# A helical minibinder against an Rrf2 family regulator, mutation by mutation

## The target and its site

The target is an Rrf2 family transcriptional regulator from Bacteroidota, one of a family of bacterial DNA-binding proteins. The chain modelled here may be a single domain of it.

Target sequence: MLSNTCKYAIRAVIYLAVNDEEGKKIGIKQISKDLDIPTPFLGKILQSLAKQKLLKSTKGPHGGFSIGRVASEITLYDIVSIIDGSDVFTNCLIGMHSCKSNGKEGYACPVHDQYSSIRKQMFEFFSTETIEKILSNMEEKSDYIKL

The site is built mostly from helices. Ile28, Lys29 and Lys33 lie at one end, and Thr39, Pro40, Phe41, Gly43, Lys44, Gln47, Ala50 and Lys51 run through the middle. Strand residues Ser57, Thr58 and Phe65 complete it, with Gly27, Pro38 and Lys59 in loops. It is therefore a greasy, partly polar groove ringed by lysines.

The binder is a 94-residue helical minibinder.

Starting sequence: GKGEDDEEDEELEDKYIDEFFWEFYFDIDDLLDDIDEDENAEEYAEKAIERGLEIFRKYFKYFDKENRQEMIMALELLREEIEERMERRERRRQ

Its helix 1 supplies a row of aromatic residues, Phe21, Trp22, Tyr25 and Phe26, flanked by acids that face the target's lysines. Helix 3 adds Glu70, Met73, Leu77 and Glu81 around Pro40, Phe41 and Lys44.

Structures and binding changes alike are computed here; none has been measured. Each mutant is compared with the parent sequence, meaning the best design so far, and replaces it only if predicted to bind better.

## Helix 1: the aromatic row

The first mutation is F21Y. In the parent sequence, the binder's Phe21 packs against the target's Ile28. Were the binder to take on F21Y, the predicted result would be an improvement in binding. Tyr21 now rests on Thr39 and Pro40, while Tyr25 gives up its packing on Pro40. A likely reason is that tyrosine, both aromatic and polar, suits a spot that pairs a proline with a threonine. F21Y is carried forward.

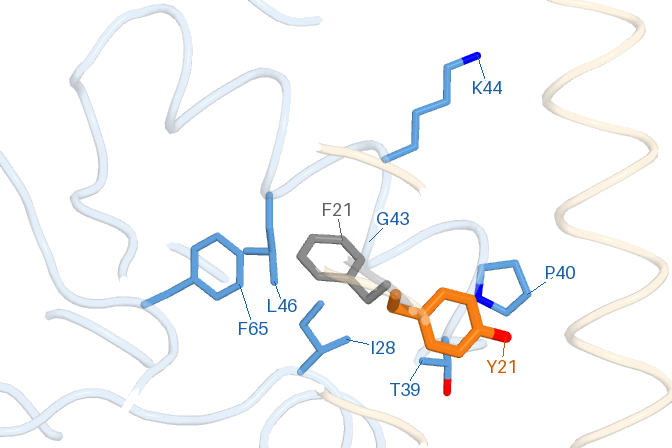
Close-up of F21Y, with the old side chain gray, the new one orange and the target's residues, including Ile28, Thr39 and Pro40, blue. Each close-up shows one of several predicted models, with close polar atoms joined by dashes; the description keeps to bonds found in a majority of the models.

Next comes W22Y/F26I/E70D. Trp22 packs on Thr58, Lys59 and Phe65; Phe26 on Gln47, Ala50, Ser57 and Phe65; Glu70, on helix 3, hydrogen-bonds to Thr39 and packs on Pro40. The predicted effect of W22Y/F26I/E70D on target engagement is a large reduction relative to the parent sequence, which stands. Tyr22 keeps Thr58 and Lys59 and reaches Ser57, and Asp70 keeps only Pro40. Ile26 is left with a marginal contact to Gln47. The lost aromatic packing at 26 may matter, but the three mutations cannot be separated here.

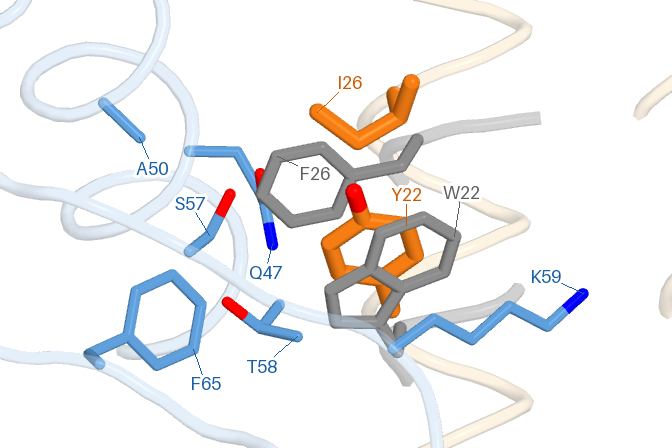
Close-up of W22Y and F26I, with target residues Gln47, Ala50, Ser57, Thr58, Lys59 and Phe65.

F26Y tests position 26 alone, where Phe26 has the four contacts just described. The status of F26Y is that predicted affinity drops far below that of the parent sequence, which is kept. Tyr26 still packs on Gln47 and Phe65 and gains a hydrogen bond to Ser57, but it no longer packs on Ala50. Probably the added hydroxyl is poorly tolerated in a largely greasy pocket, and the new hydrogen bond does not make up for it.

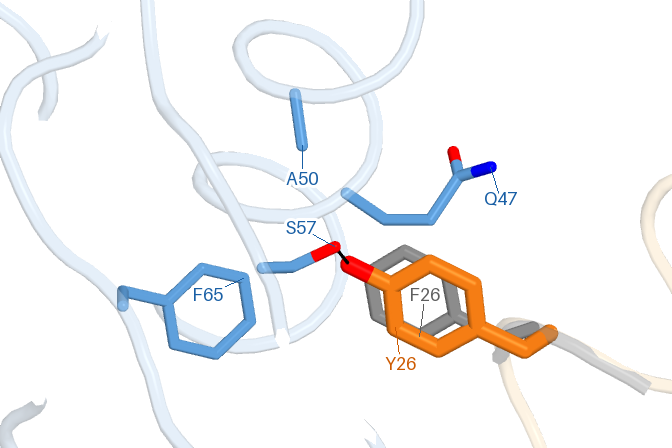
Close-up of F26Y, with target residues Gln47, Ala50, Ser57 and Phe65.

The mutant Y21E/Y25F/F26M alters three neighbours. Tyr21 packs on Thr39 and Pro40; Tyr25 hydrogen-bonds to the backbone of Pro40 and packs on Gly43, Lys44 and Gln47; Phe26 fills its pocket as before. Swapping in Y21E/Y25F/F26M is expected to leave the binder a much weaker binder of the target, so the parent sequence stays. The model cannot place any of the three new side chains with confidence, so their contacts explain little. Losing two aromatic rings at once is a plausible cause.

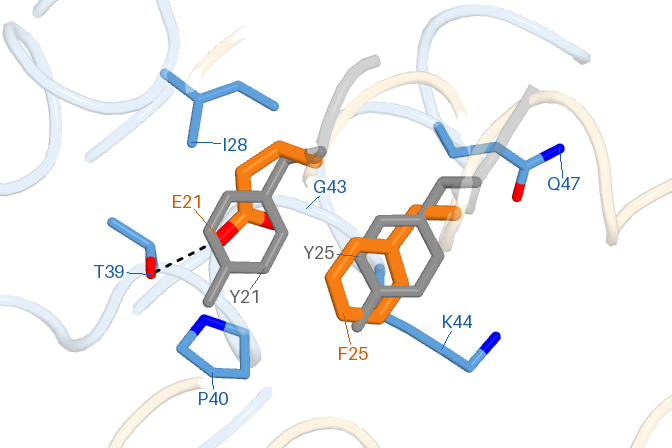
Close-up of Y25F and Y21E, with target residues Ile28, Thr39, Pro40, Gly43, Lys44 and Gln47.

## Helix 3 and the acidic flanks

E84R reverses a charge on helix 3, at a position where Glu84 has no steady contact with the target. Per the model, E84R probably does not alter affinity for the target, and the parent sequence is retained. Arg84 finds no steady partner either, which fits a side chain lying outside the interface.

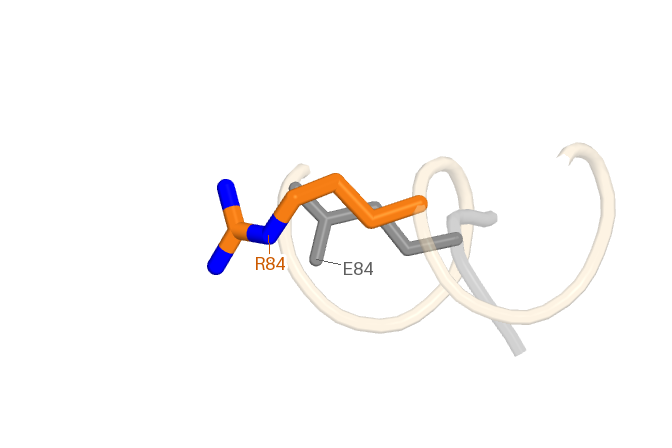
Close-up of E84R, where no target residue is close enough to be drawn.

I17Y/W22L/Y25W returns to helix 1. Ile17 packs on Lys29, Trp22 on Thr58, Lys59 and Phe65, and Tyr25 holds the Pro40 backbone and its three packing partners. Were the binder to take on I17Y/W22L/Y25W, the predicted result would be a large loss of binding, and the parent sequence stands. Tyr17 adds Thr39 to its packing, and Trp25 reproduces all of Tyr25's contacts. Leu22 keeps only Phe65, and the Asp14–Lys33 salt bridge disappears. The smaller, non-aromatic side chain at 22 may contribute, though the trio hides its share.

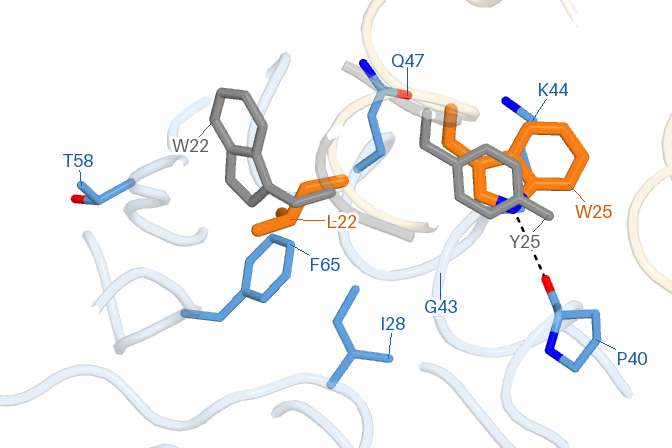
Close-up of Y25W and W22L, with target residues Ile28, Pro40, Gly43, Lys44, Gln47, Thr58 and Phe65.

E10N/Y21F/E81Y touches both helices. Glu10 forms a salt bridge with Lys33, Tyr21 packs on Thr39 and Pro40, and Glu81 forms a salt bridge with Lys44. The predicted effect of E10N/Y21F/E81Y on target engagement is a large reduction relative to the parent sequence, which is kept. Phe21 holds Thr39 and Pro40 and adds Ile28, but Asn10 and Tyr81 make no steady contact. Two salt bridges to lysines are gone, a likely cost, alongside the reversal of F21Y.

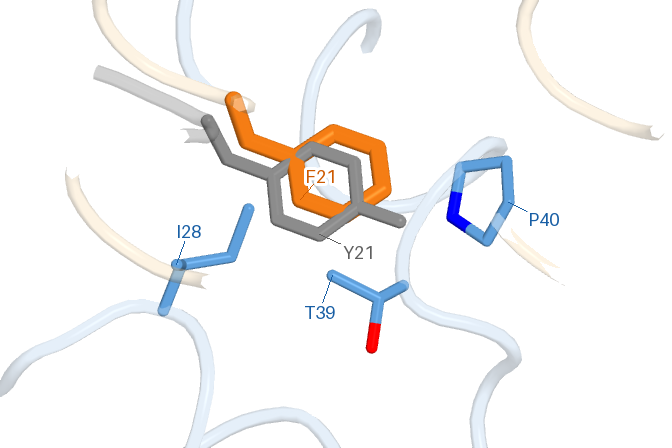
Close-up of Y21F, with target residues Ile28, Thr39 and Pro40.

D27G/D33S/E70D trims three acidic positions. Asp27 only grazes Lys59, Asp33 forms a salt bridge with Lys51, and Glu70 bonds to Thr39 and packs on Pro40. The status of D27G/D33S/E70D is that predicted affinity stays about level with the parent sequence, which is not replaced. Gly27 has no steady contact, Ser33 makes only slight contact with Lys51, and Asp70 keeps Pro40 but not the hydrogen bond. These polar contacts may add little individually, perhaps because they sit at the rim.

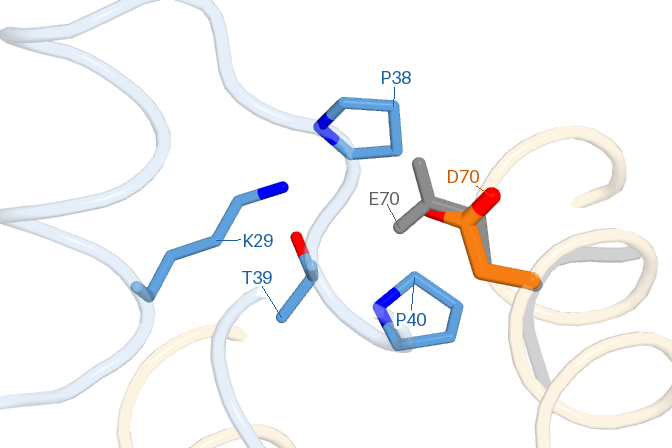
Close-up of E70D, with target residues Lys29, Pro38, Thr39 and Pro40.

## Helix 1 against the strands and the central helix

L12I/K15E/W22Y combines two positions that have no steady contact, 12 and 15, with Trp22, which packs on Thr58, Lys59 and Phe65. Swapping in L12I/K15E/W22Y is expected to leave the binder a stronger binder of the target. Tyr22 keeps all three partners, packs on Ser57 and hydrogen-bonds to it. Glu15 just reaches Pro61; Ile12 stays free of the target. Tyrosine's mix of ring and hydroxyl plausibly suits this spot, but the gain belongs to the set. All three mutations are carried forward.

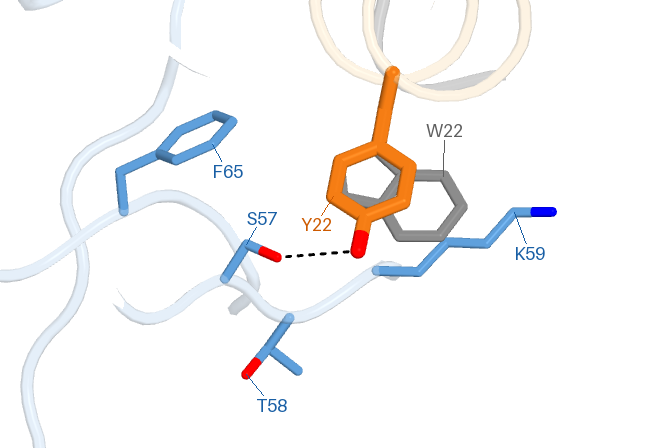
Close-up of W22Y, with target residues Ser57, Thr58, Lys59 and Phe65.

Y25I isolates position 25, where Tyr25 hydrogen-bonds to the Pro40 backbone and packs on Gly43, Lys44 and Gln47. Per the model, Y25I probably lowers affinity for the target, and by a wide margin; the parent sequence stands. Ile25 keeps Gly43 and Gln47 only. A salt bridge between Glu70 and Lys29 appears elsewhere without rescuing the design. The smaller side chain, lacking a ring, probably covers the central helix less well.

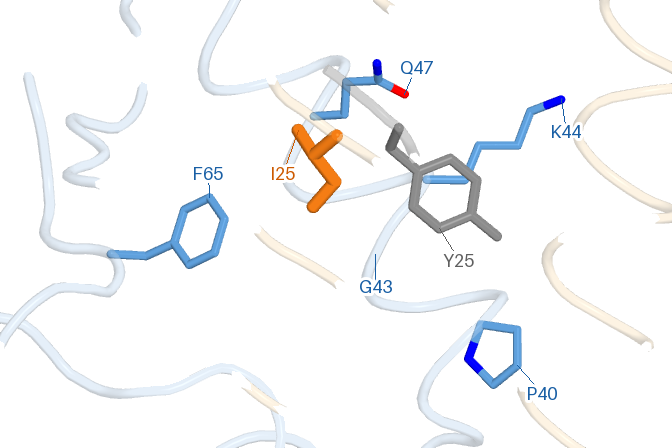
Close-up of Y25I, with target residues Pro40, Gly43, Lys44, Gln47 and Phe65.

D14E/F26Y/E70D follows. Asp14 packs on Lys29 and forms a salt bridge with Lys33, Phe26 sits against Gln47, Ala50, Ser57 and Phe65, and Glu70 contacts Thr39 and Pro40. Were the binder to take on D14E/F26Y/E70D, the predicted result would be a large loss of binding, leaving the parent sequence in place. Glu14 has no steady contact, Tyr26 packs only on Lys59, and Asp70 keeps Pro40. Tyr22 also loses its bond to Ser57. The emptied pocket at 26 is the likeliest cause, given what F26Y does alone.

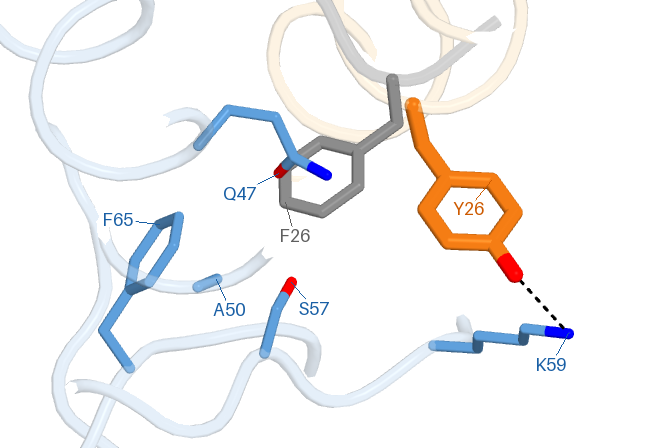
Close-up of F26Y in this mutant, with target residues Gln47, Ala50, Ser57, Lys59 and Phe65.

D18Q/Y25F/I72V spans both helices. Asp18 packs on Gly27 and hydrogen-bonds to the backbone of Ile28 and Lys29; Tyr25 has its usual contacts; Ile72 has none that are steady. The predicted effect of D18Q/Y25F/I72V on target engagement is comparable to the parent sequence, which is retained. Gln18 keeps the Ile28 bond and packs on Gly63. Phe25 loses the hydrogen bond but packs on Pro40 as well as Gly43, Lys44 and Gln47. That extra packing may offset the lost bond.

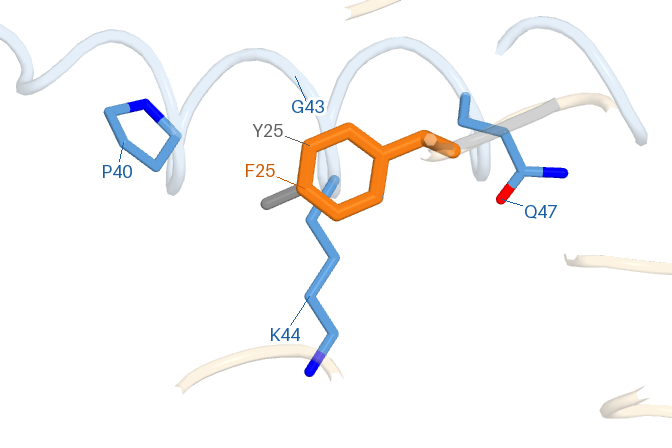
Close-up of Y25F, with target residues Pro40, Gly43, Lys44 and Gln47.

Y21W/Y22L/Y25H replaces three tyrosines: Tyr21 on Thr39 and Pro40, Tyr22 on the strand residues and Lys59, and Tyr25 on the central helix. The status of Y21W/Y22L/Y25H is that predicted affinity falls far below the parent sequence, which stays. None of the new side chains is placed reliably, so the contacts cannot say which mutation does the damage.

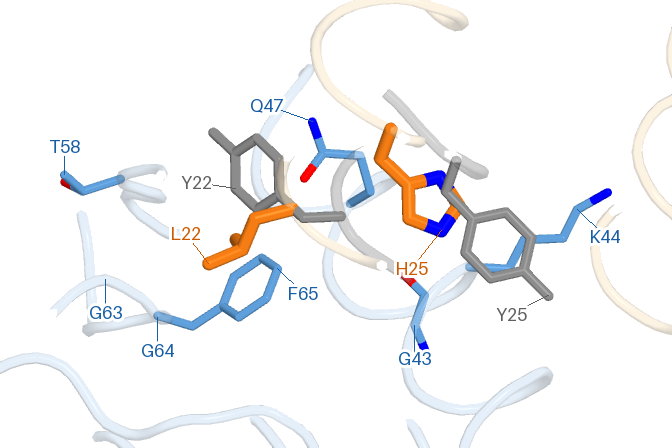
Close-up of Y22L and Y25H, with target residues Gly43, Lys44, Gln47, Thr58, Gly63, Gly64 and Phe65.

G3S/Y25F/E54K pairs Tyr25, contacts unchanged, with two positions that have no steady contact. Swapping in G3S/Y25F/E54K is expected to leave the binder a stronger binder of the target. Phe25 again gives up the hydrogen bond and packs on Pro40, Gly43, Lys44 and Gln47, while Ser3 and Lys54 stay clear of the target. Closer packing by a purely greasy ring may help, but the contacts do not settle how the gain is shared. All three mutations are carried forward.

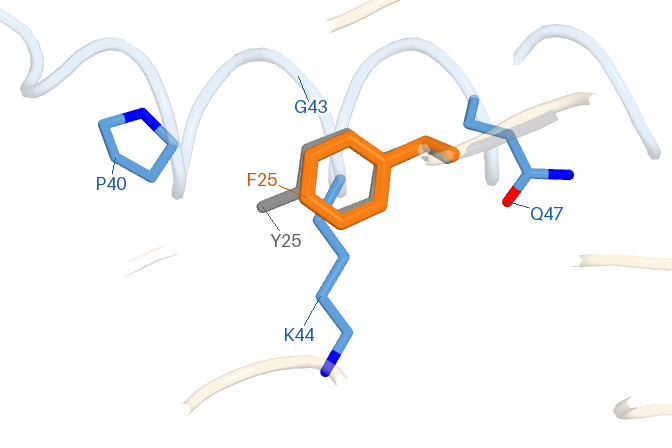
Close-up of Y25F in this mutant, with target residues Pro40, Gly43, Lys44 and Gln47.

## The pocket at 26 and the contact at 70

D14E/F26Y/I49M changes Asp14, which contacts Lys29 and Lys33, Phe26 in its pocket, and Ile49, which has no steady contact. Per the model, D14E/F26Y/I49M probably lowers affinity for the target, again by a wide margin, and the parent sequence stands. Glu14 keeps Lys29 but not the salt bridge, Tyr26 hardly meets Gln47, and Met49 touches nothing steadily. Once more, a polar group in a greasy pocket is the likeliest problem.

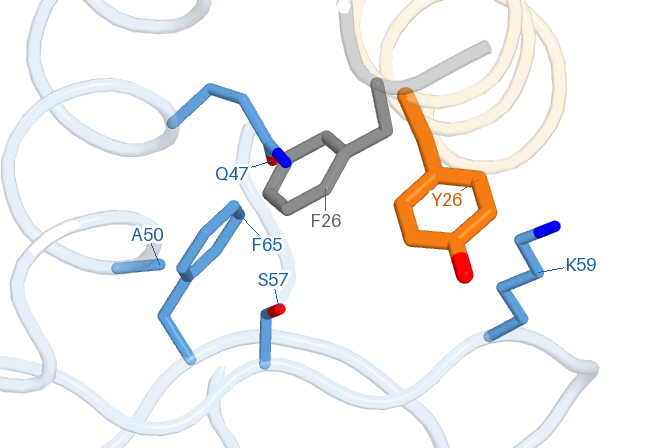
Close-up of F26Y in this mutant, with target residues Gln47, Ala50, Ser57, Lys59 and Phe65.

E70D is made alone, where Glu70 hydrogen-bonds to Thr39 and packs on Pro40. Were the binder to take on E70D, the predicted result would be essentially no change in binding, so the parent sequence is kept. Asp70 holds Pro40 and loses the hydrogen bond, which therefore seems to contribute little.

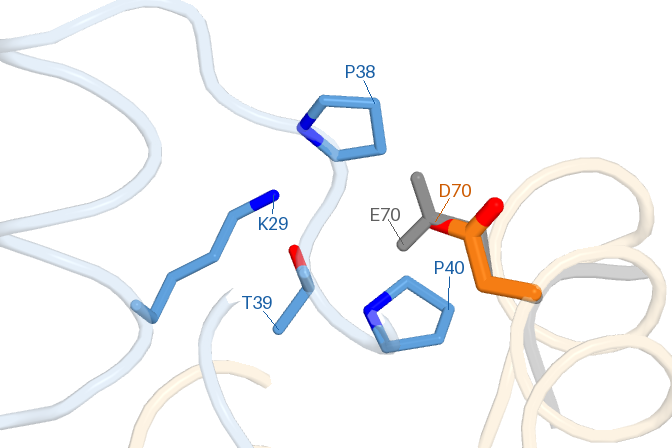
Close-up of E70D made alone, with target residues Lys29, Pro38, Thr39 and Pro40.

The best design overall is thus the mutant that gained G3S/Y25F/E54K, on top of F21Y and L12I/K15E/W22Y. It is predicted to bind far better than the starting design.

Final sequence: GKSEDDEEDEEIEDEYIDEFYYEFFFDIDDLLDDIDEDENAEEYAEKAIERGLKIFRKYFKYFDKENRQEMIMALELLREEIEERMERRERRRQ

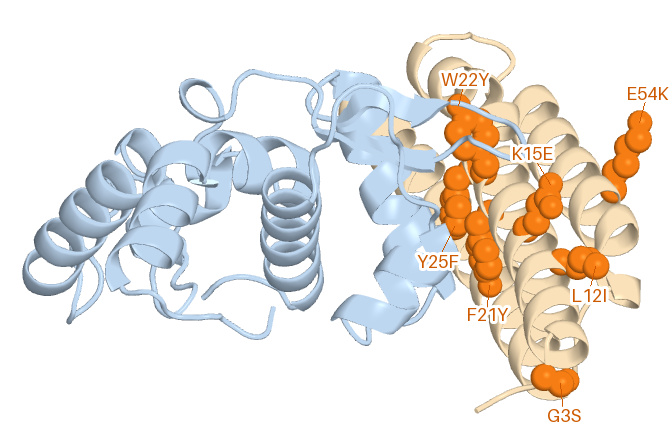
The whole final complex, with the target pale blue, the binder pale orange, and the side chains that differ from the start shown as orange spheres.

## What this target wants from a binder

The predictions favor a continuous aromatic face on helix 1. Position 26 is the strictest: it wants phenylalanine against Gln47, Ala50, Ser57 and Phe65. Tyrosine there is costly even alone, and isoleucine and methionine appear only in mutants that lose badly.

Position 25 wants a large ring over Pro40, Gly43, Lys44 and Gln47. Phenylalanine and tyrosine both serve, whereas isoleucine alone costs a great deal. Position 21 favors tyrosine over phenylalanine beside Thr39 and Pro40. At 22, tyrosine looks well suited to Ser57, Thr58, Lys59 and Phe65, though it was never tested alone; leucine is best avoided, on evidence that is likewise shared with other mutations.

Around this face, acids suit the lysines: Asp14 near Lys33, Asp29 and Asp33 near Lys51, Glu81 near Lys44. Not every such contact is essential, since D33S is tolerated within a neutral trio, but removing several at once looks risky. At 70, aspartate serves as well as glutamate. Met73 and Leu77 pack on Pro40 and Phe41 throughout and were never varied, so their importance remains an open question.